A tryptophan on a helix, flanked by phenylalanines, was the landmark of the site on this target, a DUF6630 domain-containing protein from Pseudomonas (the sequence may be one domain of it). The binder was a nanobody. All structures and changes in binding described here were computational predictions, not experimental observations.

Target sequence: MGILDRLFGGRFTMPPPEETNLFDQWLARFGKRFLHLDSGGENYDGFIVDADRLEDVIELAGRAGIHVRLESF

Starting nanobody: EVQLVESGGGLVQPGGSLTLSCAASGFTLSNYPSAWYRQAPGKKRELVAGILRDGRTNYMDSVKGRFTISRDNAKNSVYLQMNSLRAEDTAVYYCATLADTGIYGPFGPGFRPLWGQGTLVTVSS

Co-folded model of the target and the binder:
């Protein structure tokens, strides 16, 4: 049983896209941002990054071919 | 297997107190940031209080001094102590965390939002 099965085994009602930005709002109070993976599907996975490094992290992701966005789906 | 379960909601008079509990199973809660959100009828869900892995906390202005978020690592739980309750605190309260996906990228470990089912708090005379 993988970690993904453990996470998905506890079923969740995903909030509307507008409400999923609440983690970004929360993290912003601590100088952090939640950087969402843009895989083209309904995934809400992402990374916590320091707000003052955000442009550098987005540039690095682009060079690595990893699509990211600040807003959830 | 992996879940968050809120409890402790109920009906309380203005000025009263409640303690909300959020028990995590299938993962170690203290390794990840956790928060309480609330949603009143007809309103957008809003952050109430948050706690980081290192224990730093933050509160929305209207609850500062009345609400306390805490974490008990031995019980794998996060709590919201609510004092001096007001009618405006009436809402469904949700526990949330950003849990480890087990996926690593160039920015470190990946996280996935995890929400509980919610617990209703009604503050009414």
């Amino acid at each position: 049983m993988g970690i993904l099965d453990r996470l998905f085994g506890g079923r969740f009602t995903m909030p509307p896209p507008e409400e999923t930005n609440l983690f970004d709002q929360w993290l912003a109070r601590f100088g952090k941002r939640f950087l969402h993976l843009d895989s083209g599907g309904e995934n809400y996975d992402g990374f916590i990054v320091d707000a003052d490094r955000l442009e550098d992290v987005i540039e690095l992701a682009g060079r690595a071919g990893i699509h990211v966005r600040l807003e959830s789906f | 297997e992996v879940q968050l379960v809120e409890s402790g909601g109920g009906l309380v008079q203005p000025g009263g107190s409640l303690t909300l509990s959020c028990a995590a199973s299938g993962f170690t809660l203290s390794n990840y940031p956790s928060a309480w959100y609330r949603q009143a009828p007809g309103k957008k869900r809003e952050l109430v209080a948050g706690i980081l892995r290192d224990g730093r906390t933050n509160y929305m202005d209207s609850v500062k001094g009345r609400f306390t978020i805490s974490r008990d690592n031995a019980k794998n739980s996060v709590y919201l102590q609510m004092n001096s309750l007001r009618a405006e605190d009436t809402a469904v309260y949700y526990c949330a965390t950003l849990a480890d996906t087990g996926i690593y990228g160039p920015f470190g470990p990946g996280f996935r939002p995890l929400w509980g089912q919610g617990t209703l708090v009604t503050v009414s005379s």

Numbering runs sequentially along each chain, not by an antibody scheme. At the start, the binder's Pro33, Ala35, Leu47 and Leu52 gathered around that tryptophan, target Trp26. In the long CDR3 loop, Leu98 and Phe107 lay against hydrophobic surfaces, while Phe111 made a backbone hydrogen bond with target Gly46. Each trial was compared with the parent sequence, the best design up to that point.

## Trial 1: position 50

Changing glycine 50 to lysine in CDR2 ranked worse. The glycine had only grazed target Trp26, and the variant could not be placed reliably. A long, charged side chain may have fitted poorly beside the ring.

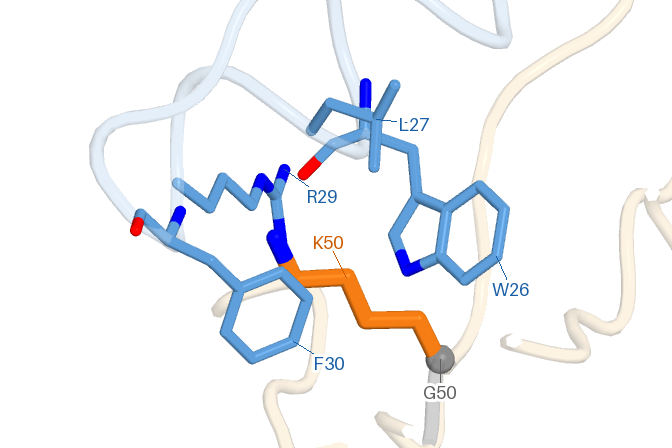
Glycine 50 to lysine, overlaid on the earlier pose, with the old residue gray, the new orange, and target Trp26, Leu27, Arg29 and Phe30 blue. In every panel, a dashed line is a polar contact in that particular model; some don't hold up in repeat predictions, and the text doesn't count them.

## Trial 2: position 108

Glycine 108 to tyrosine in CDR3 left the ranking about level. The glycine had brushed target Phe47, but the variant's pose was too uncertain to interpret.

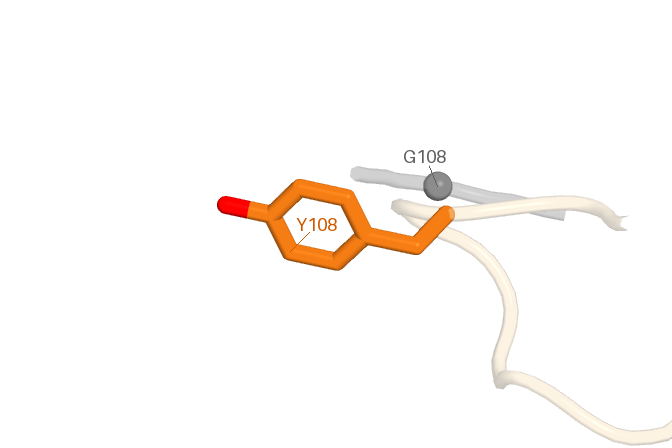
Glycine 108 to tyrosine, with no target residue near enough to draw.

## Trial 3: positions 27, 35, 58 and 105

Phenylalanine 27 to methionine, alanine 35 to methionine, asparagine 58 to aspartate and glycine 105 to serine together ranked about the same. Asp58 turned a hydrogen bond with target Arg29 into a salt bridge, Met35 reached target Phe23, and Ser105 met target Phe47. Packing lost at target Phe30, Ile48 and Ile66 may have offset these gains.

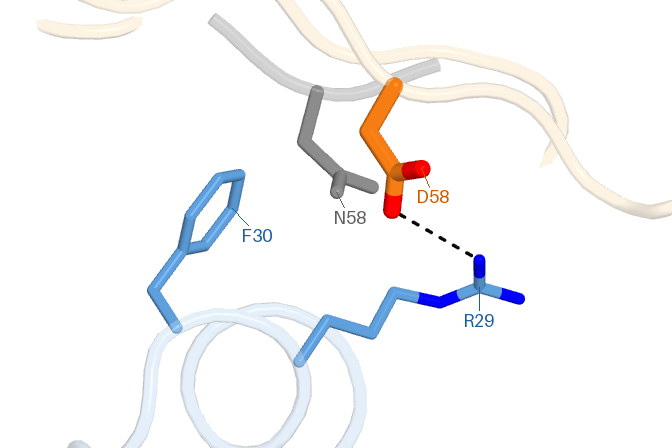
Asparagine 58 to aspartate beside target Arg29 and Phe30.

## Trial 4: position 110

Glycine 110 to isoleucine in CDR3 ranked far better and entered the parent sequence. Where glycine had skimmed target Gly46 and Phe47, isoleucine rested on Asp45 and Phe47 of the same strand. The pose shifted, and framework Trp115 picked up target Leu22. The branched hydrocarbon probably buried surface that glycine, lacking a side chain, had left uncovered.

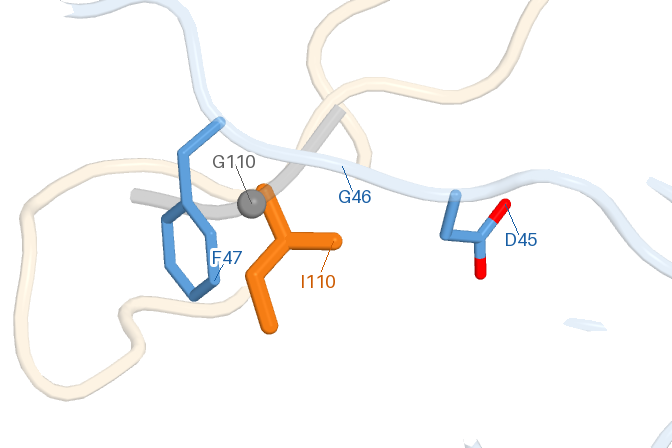
Glycine 110 to isoleucine beside target Asp45, Gly46 and Phe47.

## Trial 5: positions 34, 58, 101 and 105

Serine 34 to threonine, asparagine 58 to glutamate, threonine 101 to serine and glycine 105 to leucine ranked worse as a set. Glu58 formed a salt bridge with target Arg29. Leu105 lay against target Phe47 and Ile66, but binder Pro106 lost both, so the leucine may simply have displaced its neighbour.

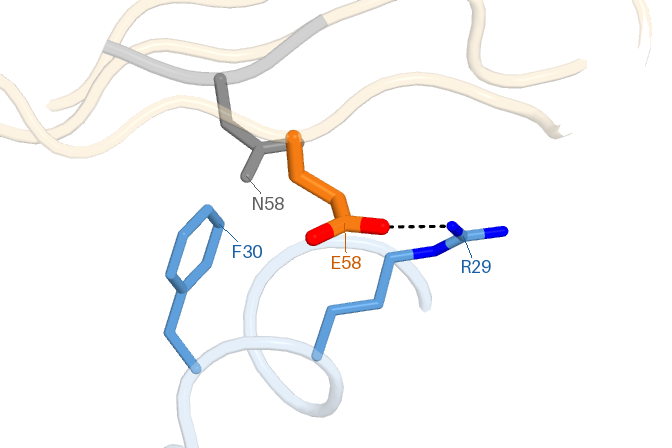
Asparagine 58 to glutamate near target Arg29 and Phe30.

## Trial 6: positions 56, 98, 101 and 103

This trial combined arginine 56 to tyrosine, leucine 98 to isoleucine, threonine 101 to phenylalanine and isoleucine 103 to phenylalanine, and it ranked worse. Binder positions 56 and 98 kept their partners, while the new phenylalanines reached target Leu4, Leu7, Phe8 and Phe12. These added contacts did not explain the decline.

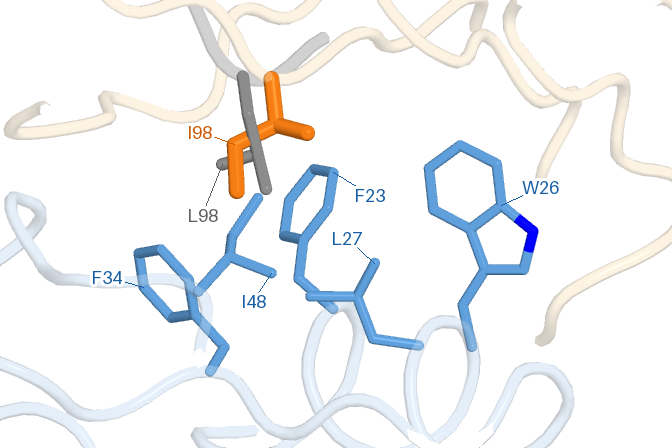
Leucine 98 to isoleucine among target Phe23, Phe34 and Ile48.

## Trial 7: positions 32, 58, 104 and 113

With tyrosine 32 to serine, asparagine 58 to aspartate, tyrosine 104 to proline and proline 113 to glutamine, the design ranked better, and all four joined Ile110 in the parent sequence.

Gln113 in CDR3 kept the proline's packing against target Phe23, Phe34 and Tyr44, and added hydrogen bonds to target His36 and the backbone of Thr20. Its own backbone also bonded to that of target Tyr44; unlike proline, glutamine has a backbone NH to donate. Asp58 in CDR2 paired with the positive charge of target Arg29 and hydrogen-bonded to Trp26. Binder positions 32 and 104 made no lasting contact, so Gln113 and Asp58 were the likelier contributors, though neither was tested alone.

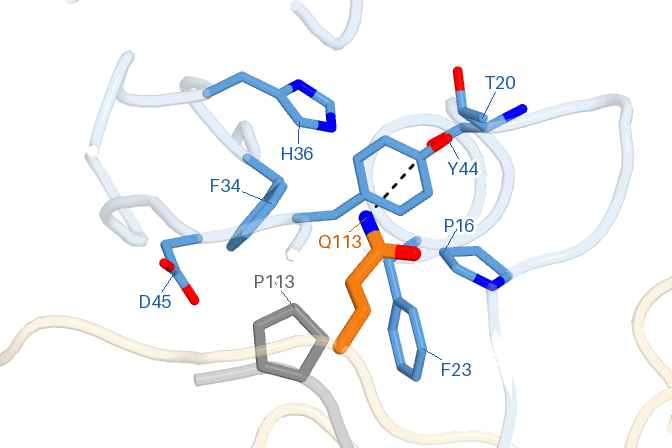
Proline 113 to glutamine among target Thr20, Phe23, Phe34, His36 and Tyr44.

## Trial 8: position 98

On its own, leucine 98 to isoleucine ranked level with the parent sequence. The isomer kept leucine's partners and added target Trp26 and Leu27, while binder Gln113 lost its bond to target Thr20. This hydrophobic patch seemed to accept either shape.

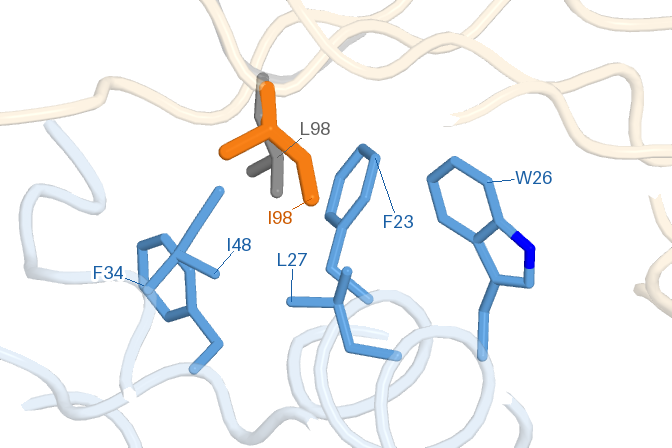
Leucine 98 to isoleucine with target Phe23, Trp26, Leu27, Phe34 and Ile48.

## Trial 9: position 33

Proline 33 to asparagine in CDR1 made little difference to the ranking. Asparagine stayed against target Trp26 but left Ile48, and the bond from binder Gln113 to target Thr20 vanished again. Neither lost contact appeared essential.

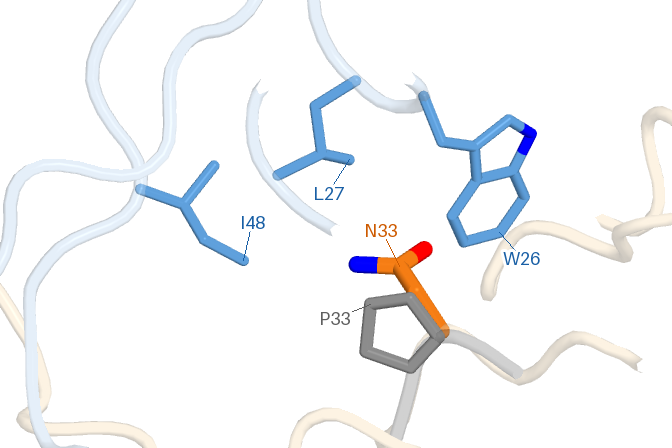
Proline 33 to asparagine beside target Trp26, Leu27 and Ile48.

## Trial 10: position 26

The replacement of glycine 26 to tyrosine in CDR1 ranked about the same. Neither residue engaged the target consistently. Binder Asp58 lost its hydrogen bond to target Trp26 at no evident cost.

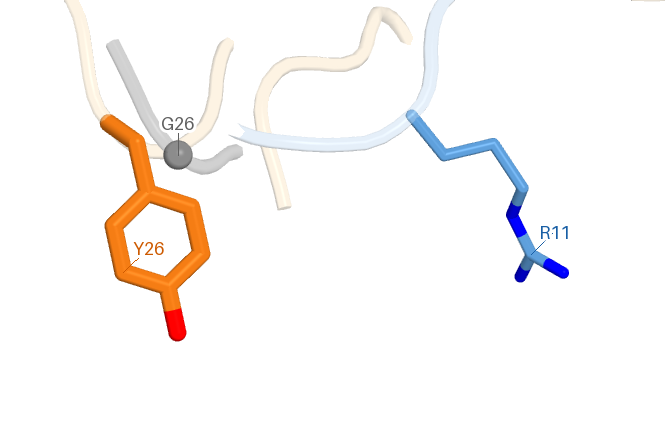
Glycine 26 to tyrosine near target Arg11.

## Trial 11: positions 32, 58, 110 and 113

Serine 32 to tyrosine, aspartate 58 to asparagine, isoleucine 110 to glycine and glutamine 113 to proline, all returns to starting residues, ranked far worse. Gone were the salt bridge to target Arg29, the glutamine's hydrogen bonds and the isoleucine's packing, which by then involved target Leu4 and Phe47. This trial could not apportion the damage.

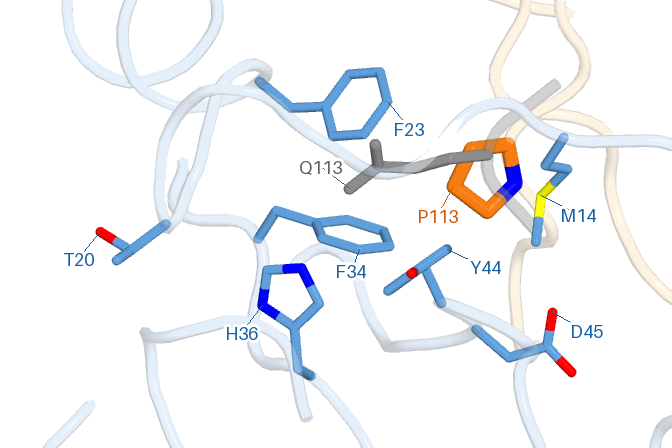
Glutamine 113 to proline among target Thr20, Phe23, His36 and Tyr44.

## Trial 12: position 105

Glycine 105 to lysine in CDR3 ranked worse. Lysine settled against target Phe47, which glycine had hardly reached, but binder Pro106 lost that ring and Gln113 its bond to target His36. As with leucine earlier, a large side chain seemed to compete with the adjacent proline.

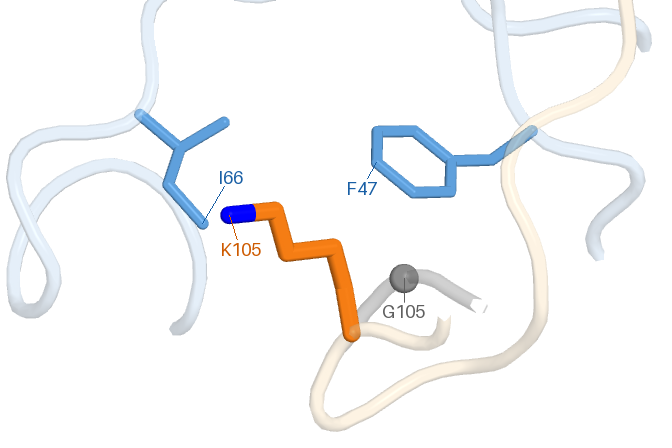
Glycine 105 to lysine beside target Phe47 and Ile66.

## Trial 13: position 110

Reverting only isoleucine 110 to glycine ranked far worse. The position lost its hold on target Leu4 and Phe47, and binder Asp58, Ile103 and Gln113 also shed contacts. Together with trial 4, this isolated the value of Ile110, which may have steadied the wider interface.

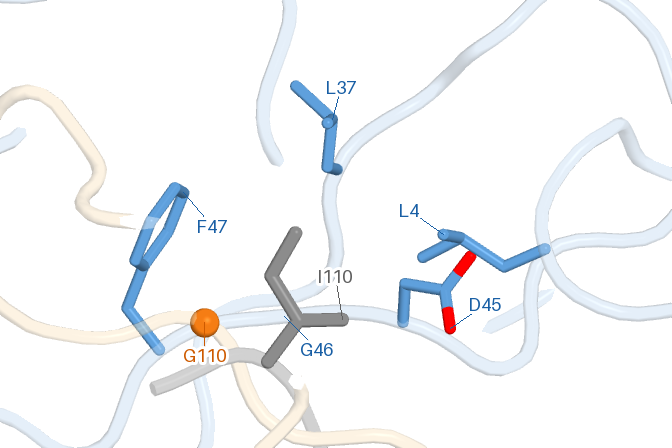
Isoleucine 110 to glycine with target Leu4, Leu37, Asp45 and Phe47.

## Trial 14: positions 34, 58, 96 and 113

A variant carrying serine 34 to tyrosine, aspartate 58 to leucine, alanine 96 to isoleucine and glutamine 113 to valine ranked worse. Val113 retained the packing and the backbone bond with target Tyr44, but not the bonds to Thr20 and His36. Leu58 touched target Arg29 without answering its charge. Hydrophobic contact may have been a poor substitute for these polar interactions.

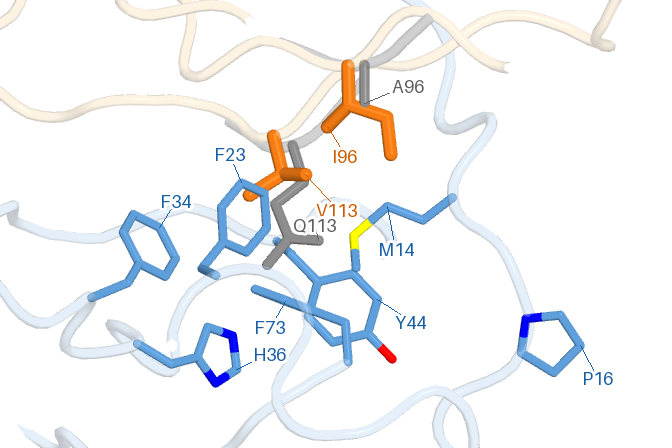
Glutamine 113 to valine and alanine 96 to isoleucine near target Phe23, Phe34, His36 and Tyr44.

## Trial 15: positions 31, 33, 101 and 105

Asparagine 31 to isoleucine, proline 33 to phenylalanine, threonine 101 to serine and glycine 105 to leucine together ranked worse. Phe33 added contact with target Leu27, but Leu105 again took target Phe47 from binder Pro106, and hydrogen bonds to target Trp26 and Thr20 disappeared. Bulk at 105 was a plausible cause, given trial 12.

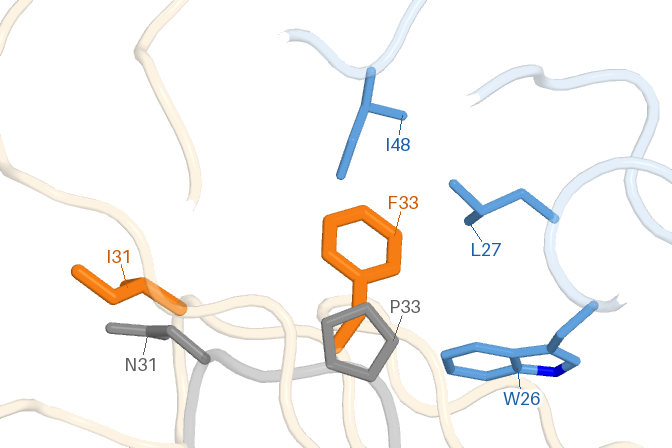
Proline 33 to phenylalanine and asparagine 31 to isoleucine with target Trp26, Leu27 and Ile48.

## Trial 16: positions 30, 104, 111 and 113

After serine 30 to asparagine, proline 104 to tyrosine, phenylalanine 111 to tyrosine and glutamine 113 to proline, the design ranked worse. Tyr111 preserved the phenylalanine's contacts. Pro113 gave up the glutamine's hydrogen bonds, and binder Arg56 came near the similarly positive target Lys32; either could have contributed.

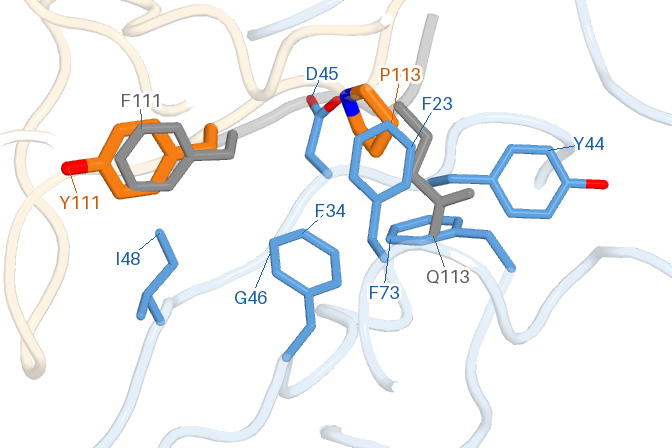
Glutamine 113 to proline and phenylalanine 111 to tyrosine near target Phe23, Tyr44, Gly46 and Ile48.

## Trial 17: positions 52, 58, 100 and 103

Leucine 52 to serine, aspartate 58 to asparagine, aspartate 100 to proline and isoleucine 103 to glycine ranked worse in combination. Ser52 no longer reached target Trp26, Asn58 lacked the salt bridge, and Gly103 lost target Leu4 and Leu7. Hydrophobic cover and charge pairing went together, so their effects could not be separated.

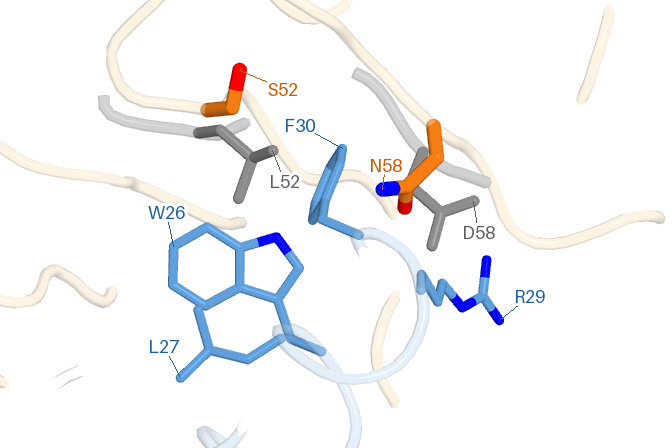
Aspartate 58 to asparagine and leucine 52 to serine beside target Trp26, Arg29 and Phe30.

## Trial 18: positions 35, 56, 103 and 112

Combining alanine 35 to methionine, arginine 56 to serine, isoleucine 103 to glycine and arginine 112 to tyrosine ranked worse. Arg112 had formed salt bridges with target Asp5 and Asp45, whereas neutral tyrosine merely leaned on Asp45. That loss and the missing Ile103 side chain probably outweighed the new reach of Met35 to target Leu22 and Phe23.

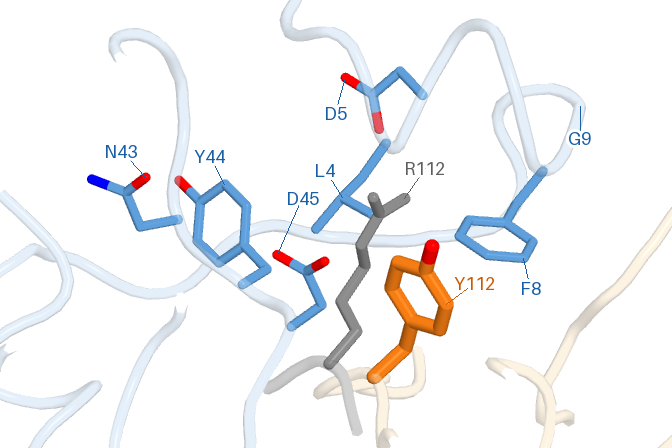
Arginine 112 to tyrosine among target Asp5, Phe8, Asn43 and Asp45.

## Trial 19: positions 98, 103, 107 and 108

Leucine 98 to valine, isoleucine 103 to leucine, phenylalanine 107 to tyrosine and glycine 108 to alanine, all in CDR3, ranked far worse. The shorter Val98 lost target Phe34, Leu103 lost target Leu4 and Leu7, and Tyr107 lost target Phe47 and Ala61. Binder Gln113 also dropped its bonds to target Thr20 and His36. The tyrosine's hydroxyl may have suited a nonpolar pocket poorly, but no replacement was isolated.

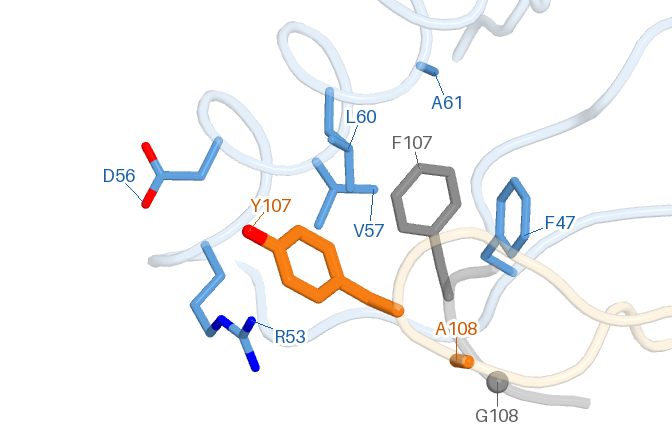
Phenylalanine 107 to tyrosine and glycine 108 to alanine near target Phe47, Val57, Leu60 and Ala61.

## What the predictions favored

The best design was that of trial 7, carrying Ser32, Asp58, Pro104, Ile110 and Gln113. It ranked far better than the start, and its interface was predicted with moderate confidence.

Final nanobody: EVQLVESGGGLVQPGGSLTLSCAASGFTLSNSPSAWYRQAPGKKRELVAGILRDGRTDYMDSVKGRFTISRDNAKNSVYLQMNSLRAEDTAVYYCATLADTGIPGPFGPIFRQLWGQGTLVTVSS

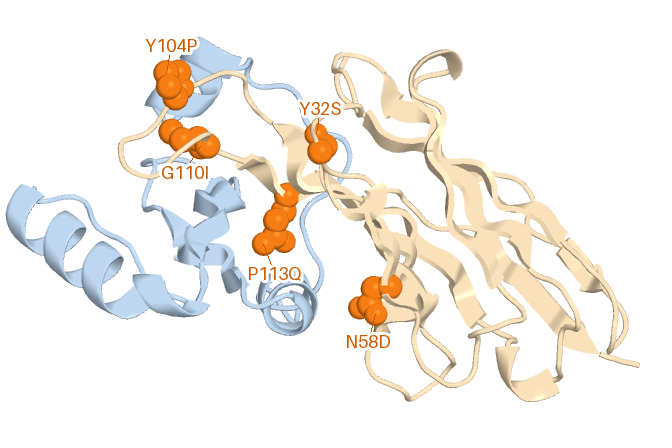
The final complex, with the target pale blue, the binder pale orange and side chains that differ from the start as orange spheres.

The predictions most clearly favored a hydrophobic side chain, here isoleucine, at binder position 110 against target Phe47 and Leu4. Evidence from grouped replacements also supported nonpolar packing by binder Leu52, Ile103 and Phe107, while leucine and isoleucine served about equally at 98. Polar residues appeared useful where the target offered partners: Asp58 for target Arg29, Arg112 for target Asp5 and Asp45, and Gln113 for target His36 and nearby backbone.

The models argued against glycine at binder position 110, lysine at 50 and large side chains at 105 and, less directly, against proline at 113 and tyrosine at 107. Extra contacts alone did not reliably improve predicted binding. The favored design covered the target's hydrophobic surface and matched its polar groups without crowding neighbouring binder residues.